Scientist: The target is a putative pre-16S rRNA nuclease from unclassified Candidatus Margulisiibacteriota, possibly just one domain: MNRLLGIDYGEKRIGVALSDPLQIIASPFKVVANDNKAISEIKEIIKEYDVSEIVVGRPINLKGAETASTIKAREFKEKLEQEISLPIAFWDERLSTKSANNALLEGNVSRGKRKQLVDKIAAVFILQSYMDCRKRK

The starting design is a 73-residue minibinder: MSREEAVRRREANMEFLAQLLVASLIKDKQERREKFARIFAESKDVDPEYARRYLRAYEEDEEGFVRKMARLV

Predicted complex (target, then binder):
């Protein structure tokens, strides 16, 4: 079985998570700078780790409505589709990162590291939610 | 499960992972073990299957789990 790749799209940074080859658990992987090399970097990850499907988070607010972030994430998904032939899912997420950020604060994690960790953690839960829902069906 | 309950579950899961990452940075082995034990014991709002996956990984290879989590920070 091949790995799944999860994406938390942001205007400055893209959080990336990978599943294990059995697609049971998502783990934080890296943060990719959101610049003109981002898609090529993702393509390198796909090749190196034998990724078979991509999940891009559809960031909706806690009440379930689309936001400006949703539009940007959809545009990014469309760019990926132009360059990558793998299936790319757009998966609803309602994420509040306050509790995770507070846990990192209590652990004395620096502000810069907290931003990167939160991005990776968000990508994990986008991917994990997708995998868990797919298995229940 | 209501939308609000699903959001709380995801927030709890994210907090749980953040707590594990922070705990992996504790240098004193005994303090680290106590912190992990507390995190796992207090994970009632976390998806039970999600929590069990991490607990099993920790129990199977404590030092390997700690190294893997620390590298992600």
């Amino acid at each position: 079985m091949n790995r799944l790749l999860g994406i938390d799209y942001g205007e400055k940074r893209i959080g990336v998570a990978l599943s294990d080859p059995l697609q049971i658990i998502a783990s934080p992987f890296k943060v990719v700078a959101n610049d003109n090399k981002a898609i090529s970097e993702i393509k390198e990850i796909i090749k190196e780790y034998d990724v078979s499907e991509i999940v891009v988070g559809r960031p909706i607010n806690l009440k379930g409505a689309e936001t400006a972030s949703t539009i940007k994430a959809r545009e990014f998904k469309e760019k990926l589709e132009q360059e990558i032939s793998l299936p790319i899912a757009f998966w609803d997420e309602r994420l509040s990162t306050k509790s995770a950020n507070n846990a990192l604060l209590e652990g004395n994690v620096s502000r810069g590291k907290r931003k990167q960790l939160v991005d990776k953690i968000a990508a994990v839960f986008i991917l994990q939610s997708y995998m868990d829902c797919r298995k229940r069906k | 499960m209501s939308r609000e309950e699903a959001v709380r579950r995801r927030e709890a899961n994210m907090e749980f992972l953040a707590q594990l990452l922070v705990a992996s940075l504790i240098k004193d082995k005994q303090e680290r073990r106590e912190k992990f034990a507390r995190i796992f014991a207090e994970s009632k709002d976390v998806d039970p299957e999600y929590a069990r996956r991490y607990l099993r990984a920790y129990e199977e290879d404590e030092e390997g789990f700690v190294r893997k989590m620390a590298r992600l920070v």

Where does it sit?

Colleague: Its first helix lies against target helices bearing Ala100, Leu104, Ile121 and Phe125. Its third helix meets target Ile24, Ile25, Gln128 and Asp132, and its tail reaches target Pro28. All structures and binding effects here are computed, so however believable, they remain unmeasured.

Scientist: What do the binder substitutions Arg10Asn and Arg71Gly do?

Colleague: The variant is predicted to bind better and becomes the running best. In the first helix, Arg10 sits near target Arg94, whereas neutral Asn10 rests against target Phe125, plausibly relieving repulsion. Gly71 only grazes the target, while binder Tyr54 gains a hydrogen bond to target Gln128. Either substitution could be responsible.

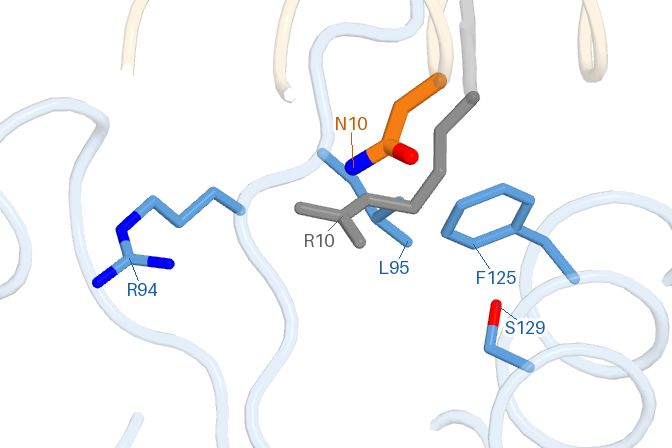
Arg10Asn near target Arg94 and Phe125, with the old side chain gray, the new orange and target residues blue. Throughout, dashed lines are the polar contacts of just the one model drawn; some don't hold up in repeat predictions, and the text doesn't count them.

Scientist: And Glu11Asp with Arg53Thr?

Colleague: Predicted binding is about unchanged, so neither is kept. Asp11 retains the hydrogen bond to target Ser96 and adds one to Ser99. In the third helix, Thr53 still touches target Ile25 but gives up arginine's contact with Ile24 and salt bridge to Asp132. Gains and losses may cancel.

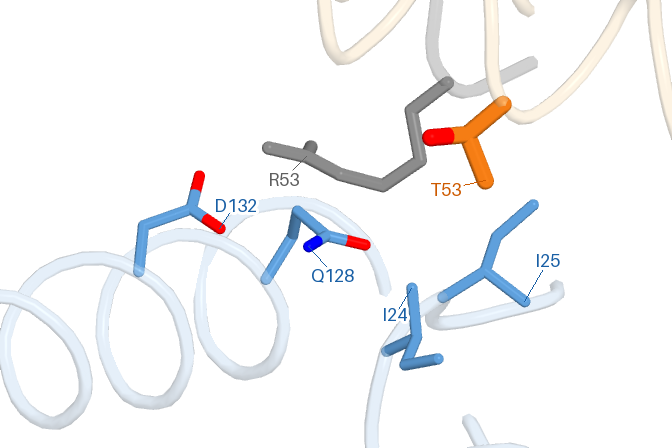
Arg53Thr beside target Ile24, Ile25 and Asp132.

Scientist: What about Tyr50Met, Lys68Phe and Val73Gln?

Colleague: Together they are expected to enhance affinity, and all carry forward. Met50 touches target Gln128, as tyrosine did. In the fourth helix, Lys68 hardly reaches the target, but Phe68 spreads across target Ser19, Asp20 and Ile25 through Ser27. Terminal Gln73 adds hydrogen bonds to target Arg3 and Ser27, which valine's side chain cannot make. This broader coverage probably helps.

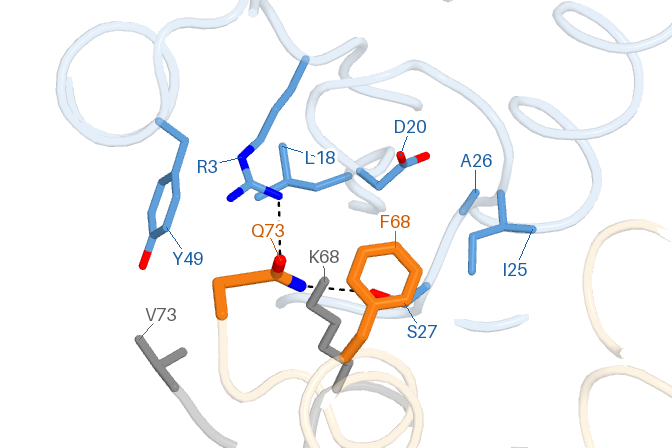
Lys68Phe and Val73Gln with target Arg3, Ile25, Ser27 and Tyr49.

Scientist: How do Gln19Ile and Leu21Trp fare?

Colleague: Predicted binding is much weaker, and both are dropped. Ile19 makes firmer contact with target Ala103. Trp21 keeps leucine's contacts with target Pro28 and Leu117 but trades Ile121 for Leu104, and binder Met14 loses target Ala122. The large double ring may shift the first helix.

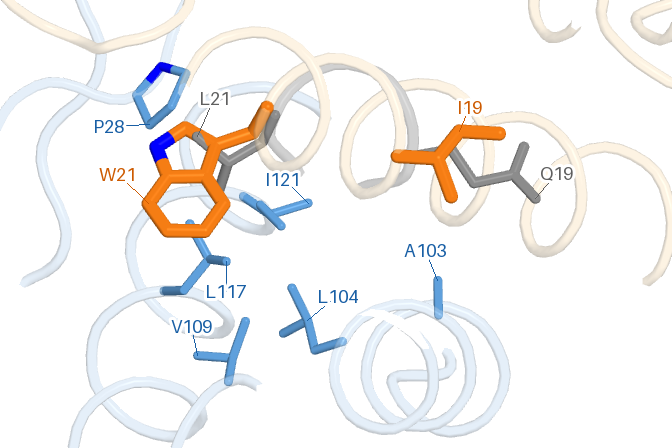
Leu21Trp and Gln19Ile among target Pro28, Ala103, Leu104 and Ile121.

Scientist: Suppose we take Met50Tyr, Phe68His and Gly71Leu.

Colleague: That variant is far less likely to bind, by the model, and has no reliable placement, so its contacts are unknown. Earlier designs accommodate Tyr50, which points toward polar histidine replacing Phe68 against target Ile25, or leucine crowding the tail. The running best stands.

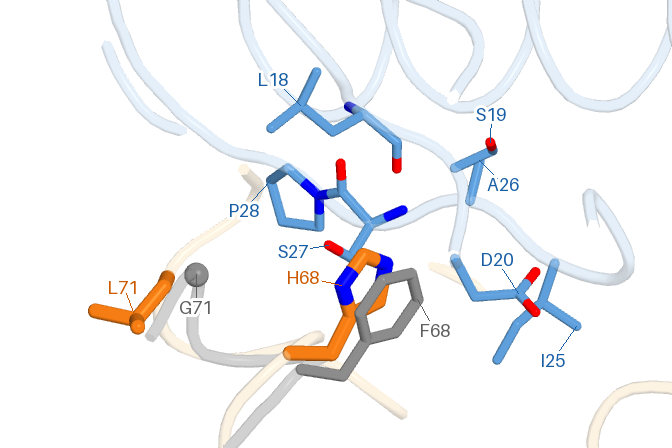
Phe68His and Gly71Leu laid onto the earlier design's pose, near target Ile25, Ser27 and Pro28.

Scientist: What happens with Asn13Trp and Ala18Ile?

Colleague: They are expected to reduce affinity sharply and are discarded. Trp13 only brushes target Phe125, where asparagine sits snugly. Ile18 reaches beyond target Ala100 to Ala103, Leu104 and Ile121, but binder Met14, Leu17 and Leu21 each lose a contact. Extra bulk may prop the helix away.

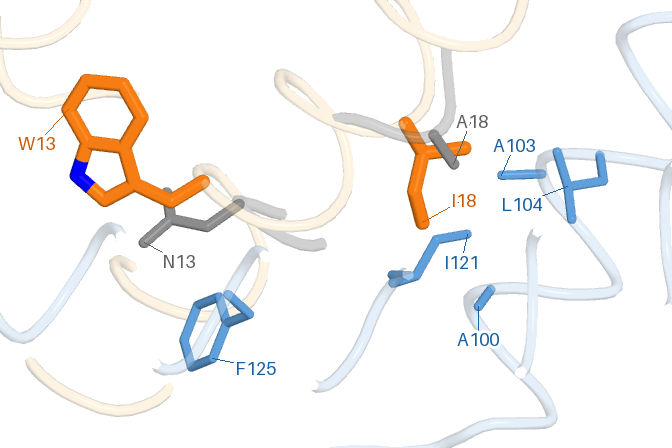
Ala18Ile and Asn13Trp facing target Ala100, Leu104 and Phe125.

Scientist: And Glu15Arg with Gln73Ala?

Colleague: Predicted binding stays about level, and the running best remains. Arg15 forms a salt bridge with target Glu106, which glutamate cannot do. Ala73 loses target Ser27 and Leu18, though its backbone hydrogen-bonds to target Arg3. One change may offset the other.

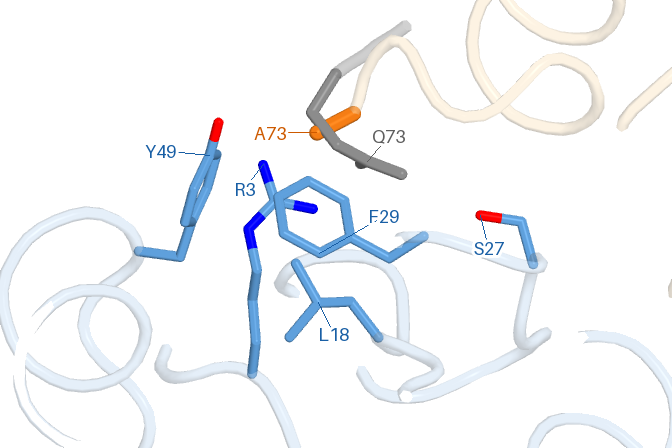
Gln73Ala beside target Arg3, Leu18 and Ser27.

Scientist: What of Glu11Arg, Glu49Met and Phe68His?

Colleague: This variant is predicted to bind far worse, with no dependable pose, and is set aside. Glu11 and Glu49 have little or no target contact, whereas Phe68 has a broad footprint. Histidine at 68 again comes under suspicion, though it never appears alone.

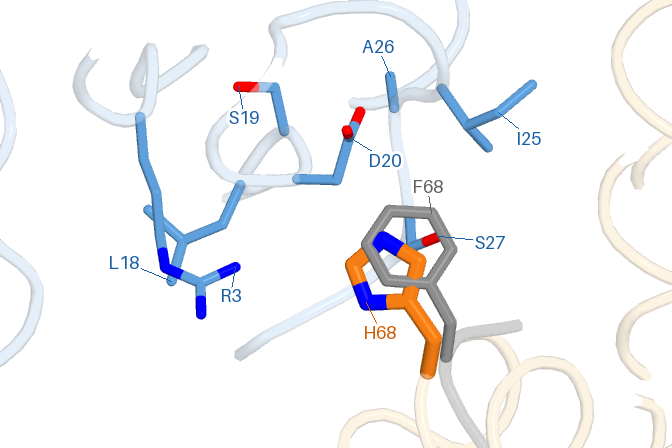
Phe68His near target Asp20, Ile25 and Ser27.

Scientist: How about Glu15Arg with Leu17Phe?

Colleague: Predicted binding is much stronger, making this the running best. Arg15 pairs with target Glu106. Phe17 keeps leucine's contacts with target Val124 and Phe125 and extends to Gln128, so its ring plausibly fills this largely nonpolar surface better. Arg15's earlier neutral showing hints that Phe17 matters, but neither is isolated.

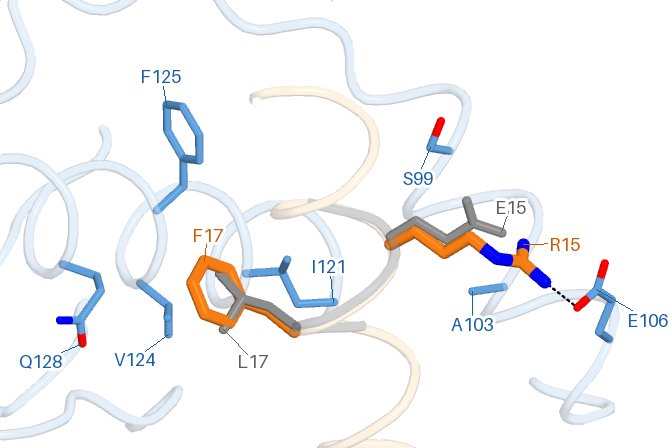
Leu17Phe and Glu15Arg with target Glu106, Val124, Phe125 and Gln128.

Scientist: What do Met14Leu and Gln19Met do?

Colleague: The variant is predicted to bind much worse, so neither stays. Met14 nestles among target Leu95, Thr97, Ala100, Ile121, Ala122 and Phe125, while Leu14 retains only Leu95 and Phe125. The shorter, branched chain probably cannot reach as deep. Met19 loses only a glancing contact with target Ala103.

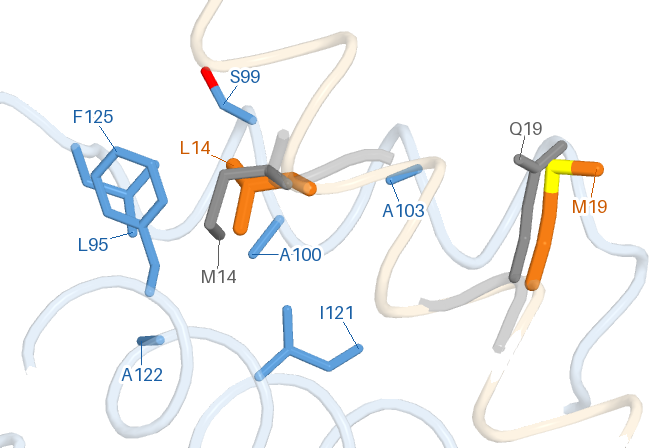
Met14Leu and Gln19Met near target Leu95, Ala103, Ile121 and Phe125.

Scientist: And Val7Arg with Glu49Ile?

Colleague: It is more likely to bind, by the model, and becomes the running best. The contacts don't explain why: Arg7 just skims target Leu62, position 49 stays off the interface, and binder Arg53 loses a hydrogen bond to target Ile24's backbone.

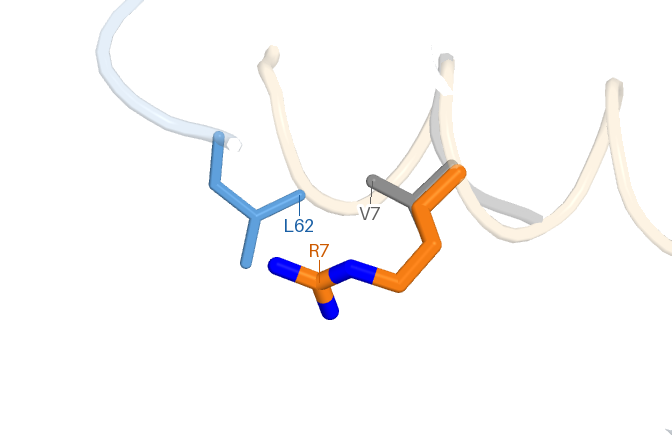
Val7Arg beside target Leu62.

Scientist: What about Met14Tyr and Gln73Phe?

Colleague: A large drop in affinity is expected, and both are left behind. Tyr14 loses target Thr97 and Ala122, suggesting a rigid ring fits less well than flexible methionine. Phe73 adds contact with target Phe29 but forfeits the hydrogen bonds to target Arg3 and Ser27.

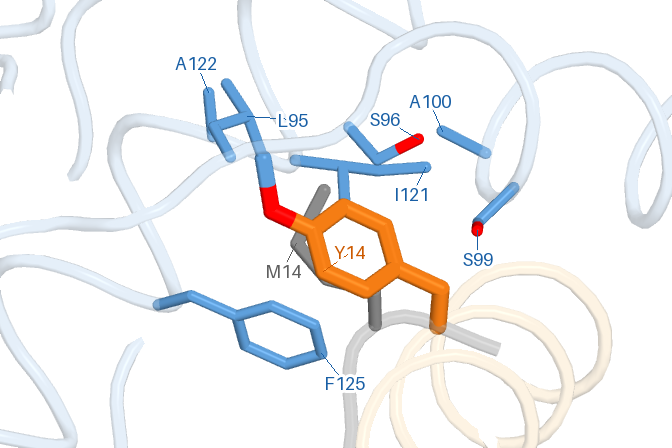
Met14Tyr among target Leu95, Ala100, Ala122 and Phe125.

Scientist: Gln19Ala and Leu21Tyr?

Colleague: The variant is predicted to bind about equally well and isn't adopted. Ala19 gives up only a faint touch on target Ala103. Tyr21 keeps target Pro28 and Leu117 but loses Ile121, which binder Phe17 picks up. Losing that contact therefore seems insufficient to explain the Trp21 variant; greater bulk or the accompanying Ile19 may matter more.

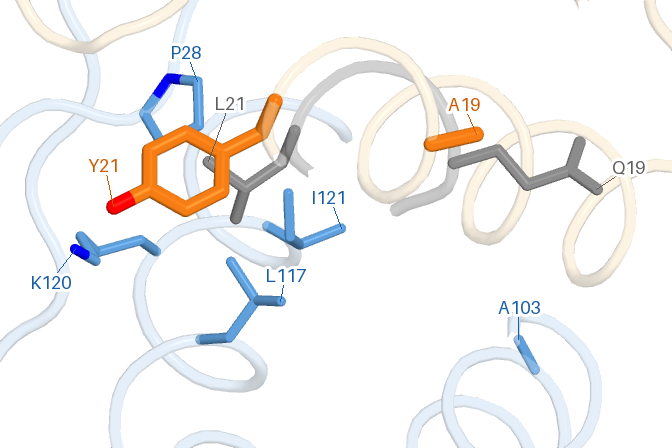
Leu21Tyr and Gln19Ala near target Pro28, Ala103 and Leu117.

Scientist: How do Phe17Asn and Val22Lys fare?

Colleague: Binding becomes far less likely, by the model, with no trustworthy pose, so the running best holds. Phe17 covers target Val124 and Phe125, and Val22 meets target Leu104. Polar or charged replacements presumably suit these greasy surfaces poorly.

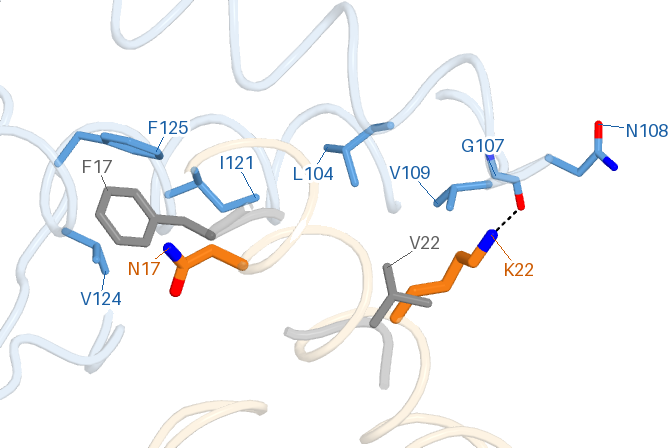
Phe17Asn and Val22Lys with target Leu104, Val124 and Phe125.

Scientist: And Phe17Tyr with Tyr54Phe?

Colleague: Predicted binding is far weaker, the placement is uncertain, and neither is retained. Tyr54 hydrogen-bonds to target Gln128 and the backbone of Ala26, and phenylalanine lacks its hydroxyl. Tyr17 might meanwhile bury a hydroxyl without a partner. Either could be costly.

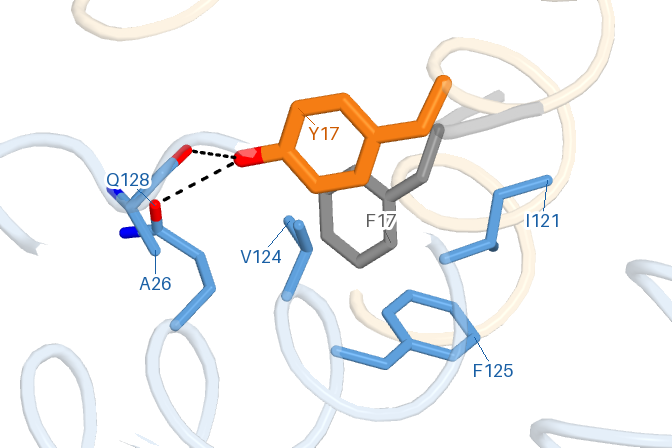
Phe17Tyr near target Val124, Phe125 and Gln128.

Scientist: What happens with Glu11His and Phe68Leu?

Colleague: Little change in affinity is expected, so the running best stays. His11 gains a backbone hydrogen bond with target Ser99, while Leu68 loses most of phenylalanine's footprint, only brushing target Ser27 and Pro28. The ring thus seems dispensable here, and the His68 results may reflect polarity or the accompanying substitutions.

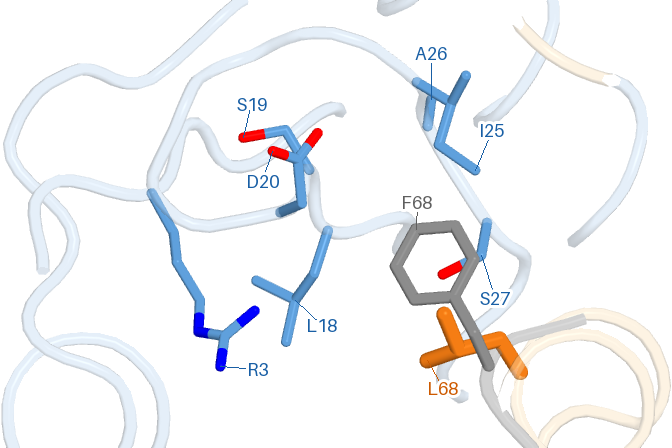
Phe68Leu beside target Asp20, Ile25 and Ser27.

Scientist: What of Asp47Ala and Gln73Ile?

Colleague: The variant is predicted to bind far worse, lacks a credible pose, and is dropped. Loop residue Asp47, though near target Asp132, forms a salt bridge with target Arg136 that alanine cannot. Isoleucine cannot reproduce Gln73's side-chain hydrogen bonds, but Ala73 is tolerated earlier, so branching or the lost bridge may matter more.

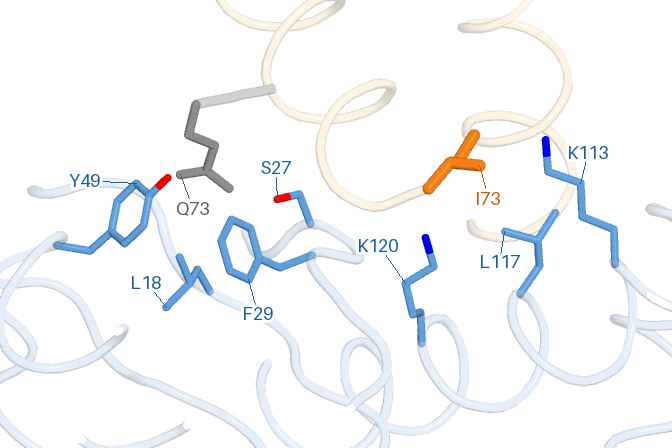
Gln73Ile laid onto the earlier design's pose, near target Leu18, Ser27 and Tyr49.

Scientist: And Arg15Leu with Asp47Glu?

Colleague: They are expected to reduce affinity greatly, and neither is kept. Glu47 preserves the bridge to target Arg136. Leu15 still touches target Ser99 but cannot pair with Glu106, and binder Met14 and Ala18 lose contacts too. The missing charge may let the first helix slip.

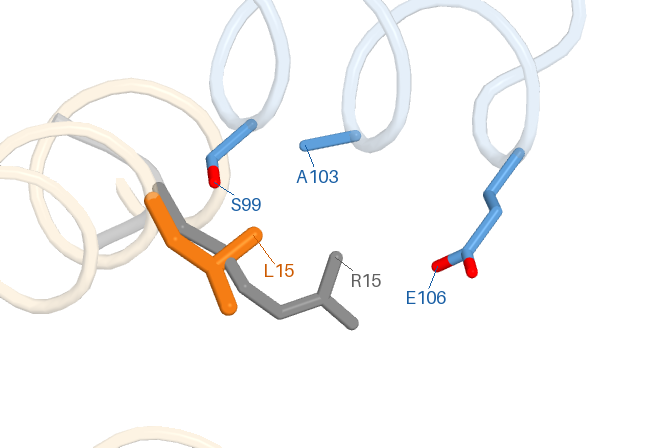
Arg15Leu with target Ser99, Ala103 and Glu106.

Scientist: Which design comes out best overall?

Colleague: The one combining Val7Arg, Arg10Asn, Glu15Arg, Leu17Phe, Glu49Ile, Tyr50Met, Lys68Phe, Arg71Gly and Val73Gln. It is predicted to bind far better than the start, with a confidently modelled interface: MSREEARRRNEANMRFFAQLLVASLIKDKQERREKFARIFAESKDVDPIMARRYLRAYEEDEEGFVRFMAGLQ

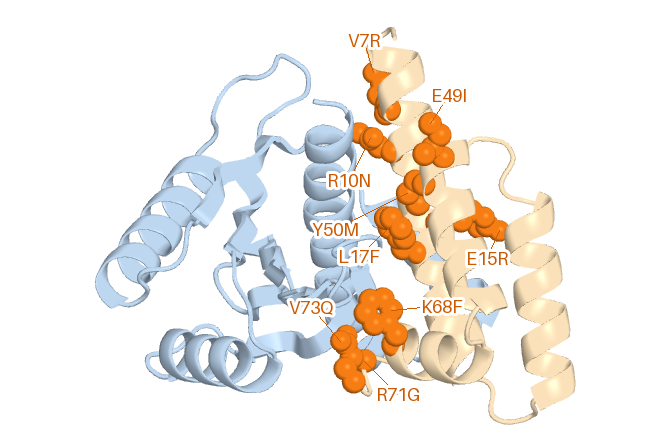
The final complex, target pale blue and binder pale orange, with side chains that differ from the start as orange spheres.

Scientist: What does this target want from a binder?

Colleague: The predictions favor a closely fitted, nonpolar face on the binder's first helix: flexible Met14 reaching target Ala122, Phe17 against target Val124 and Phe125, small Ala18 by target Ala100, Leu21 or perhaps tyrosine by target Pro28, and Val22 on target Leu104. Around it they favor neutral Asn10, Arg15 opposite target Glu106, Asp47 opposite target Arg136, and Tyr54's hydroxyl near target Gln128. Phe68 and Gln73 extend the interface around target Ser27, though smaller residues can be tolerated.

They disfavor leucine or tyrosine at binder position 14, polar groups at 17 and 22, added bulk at 13 and 18, tryptophan at 21, histidine at 68, and large nonpolar residues at 73. Since substitutions always come in groups, each preference is an inference.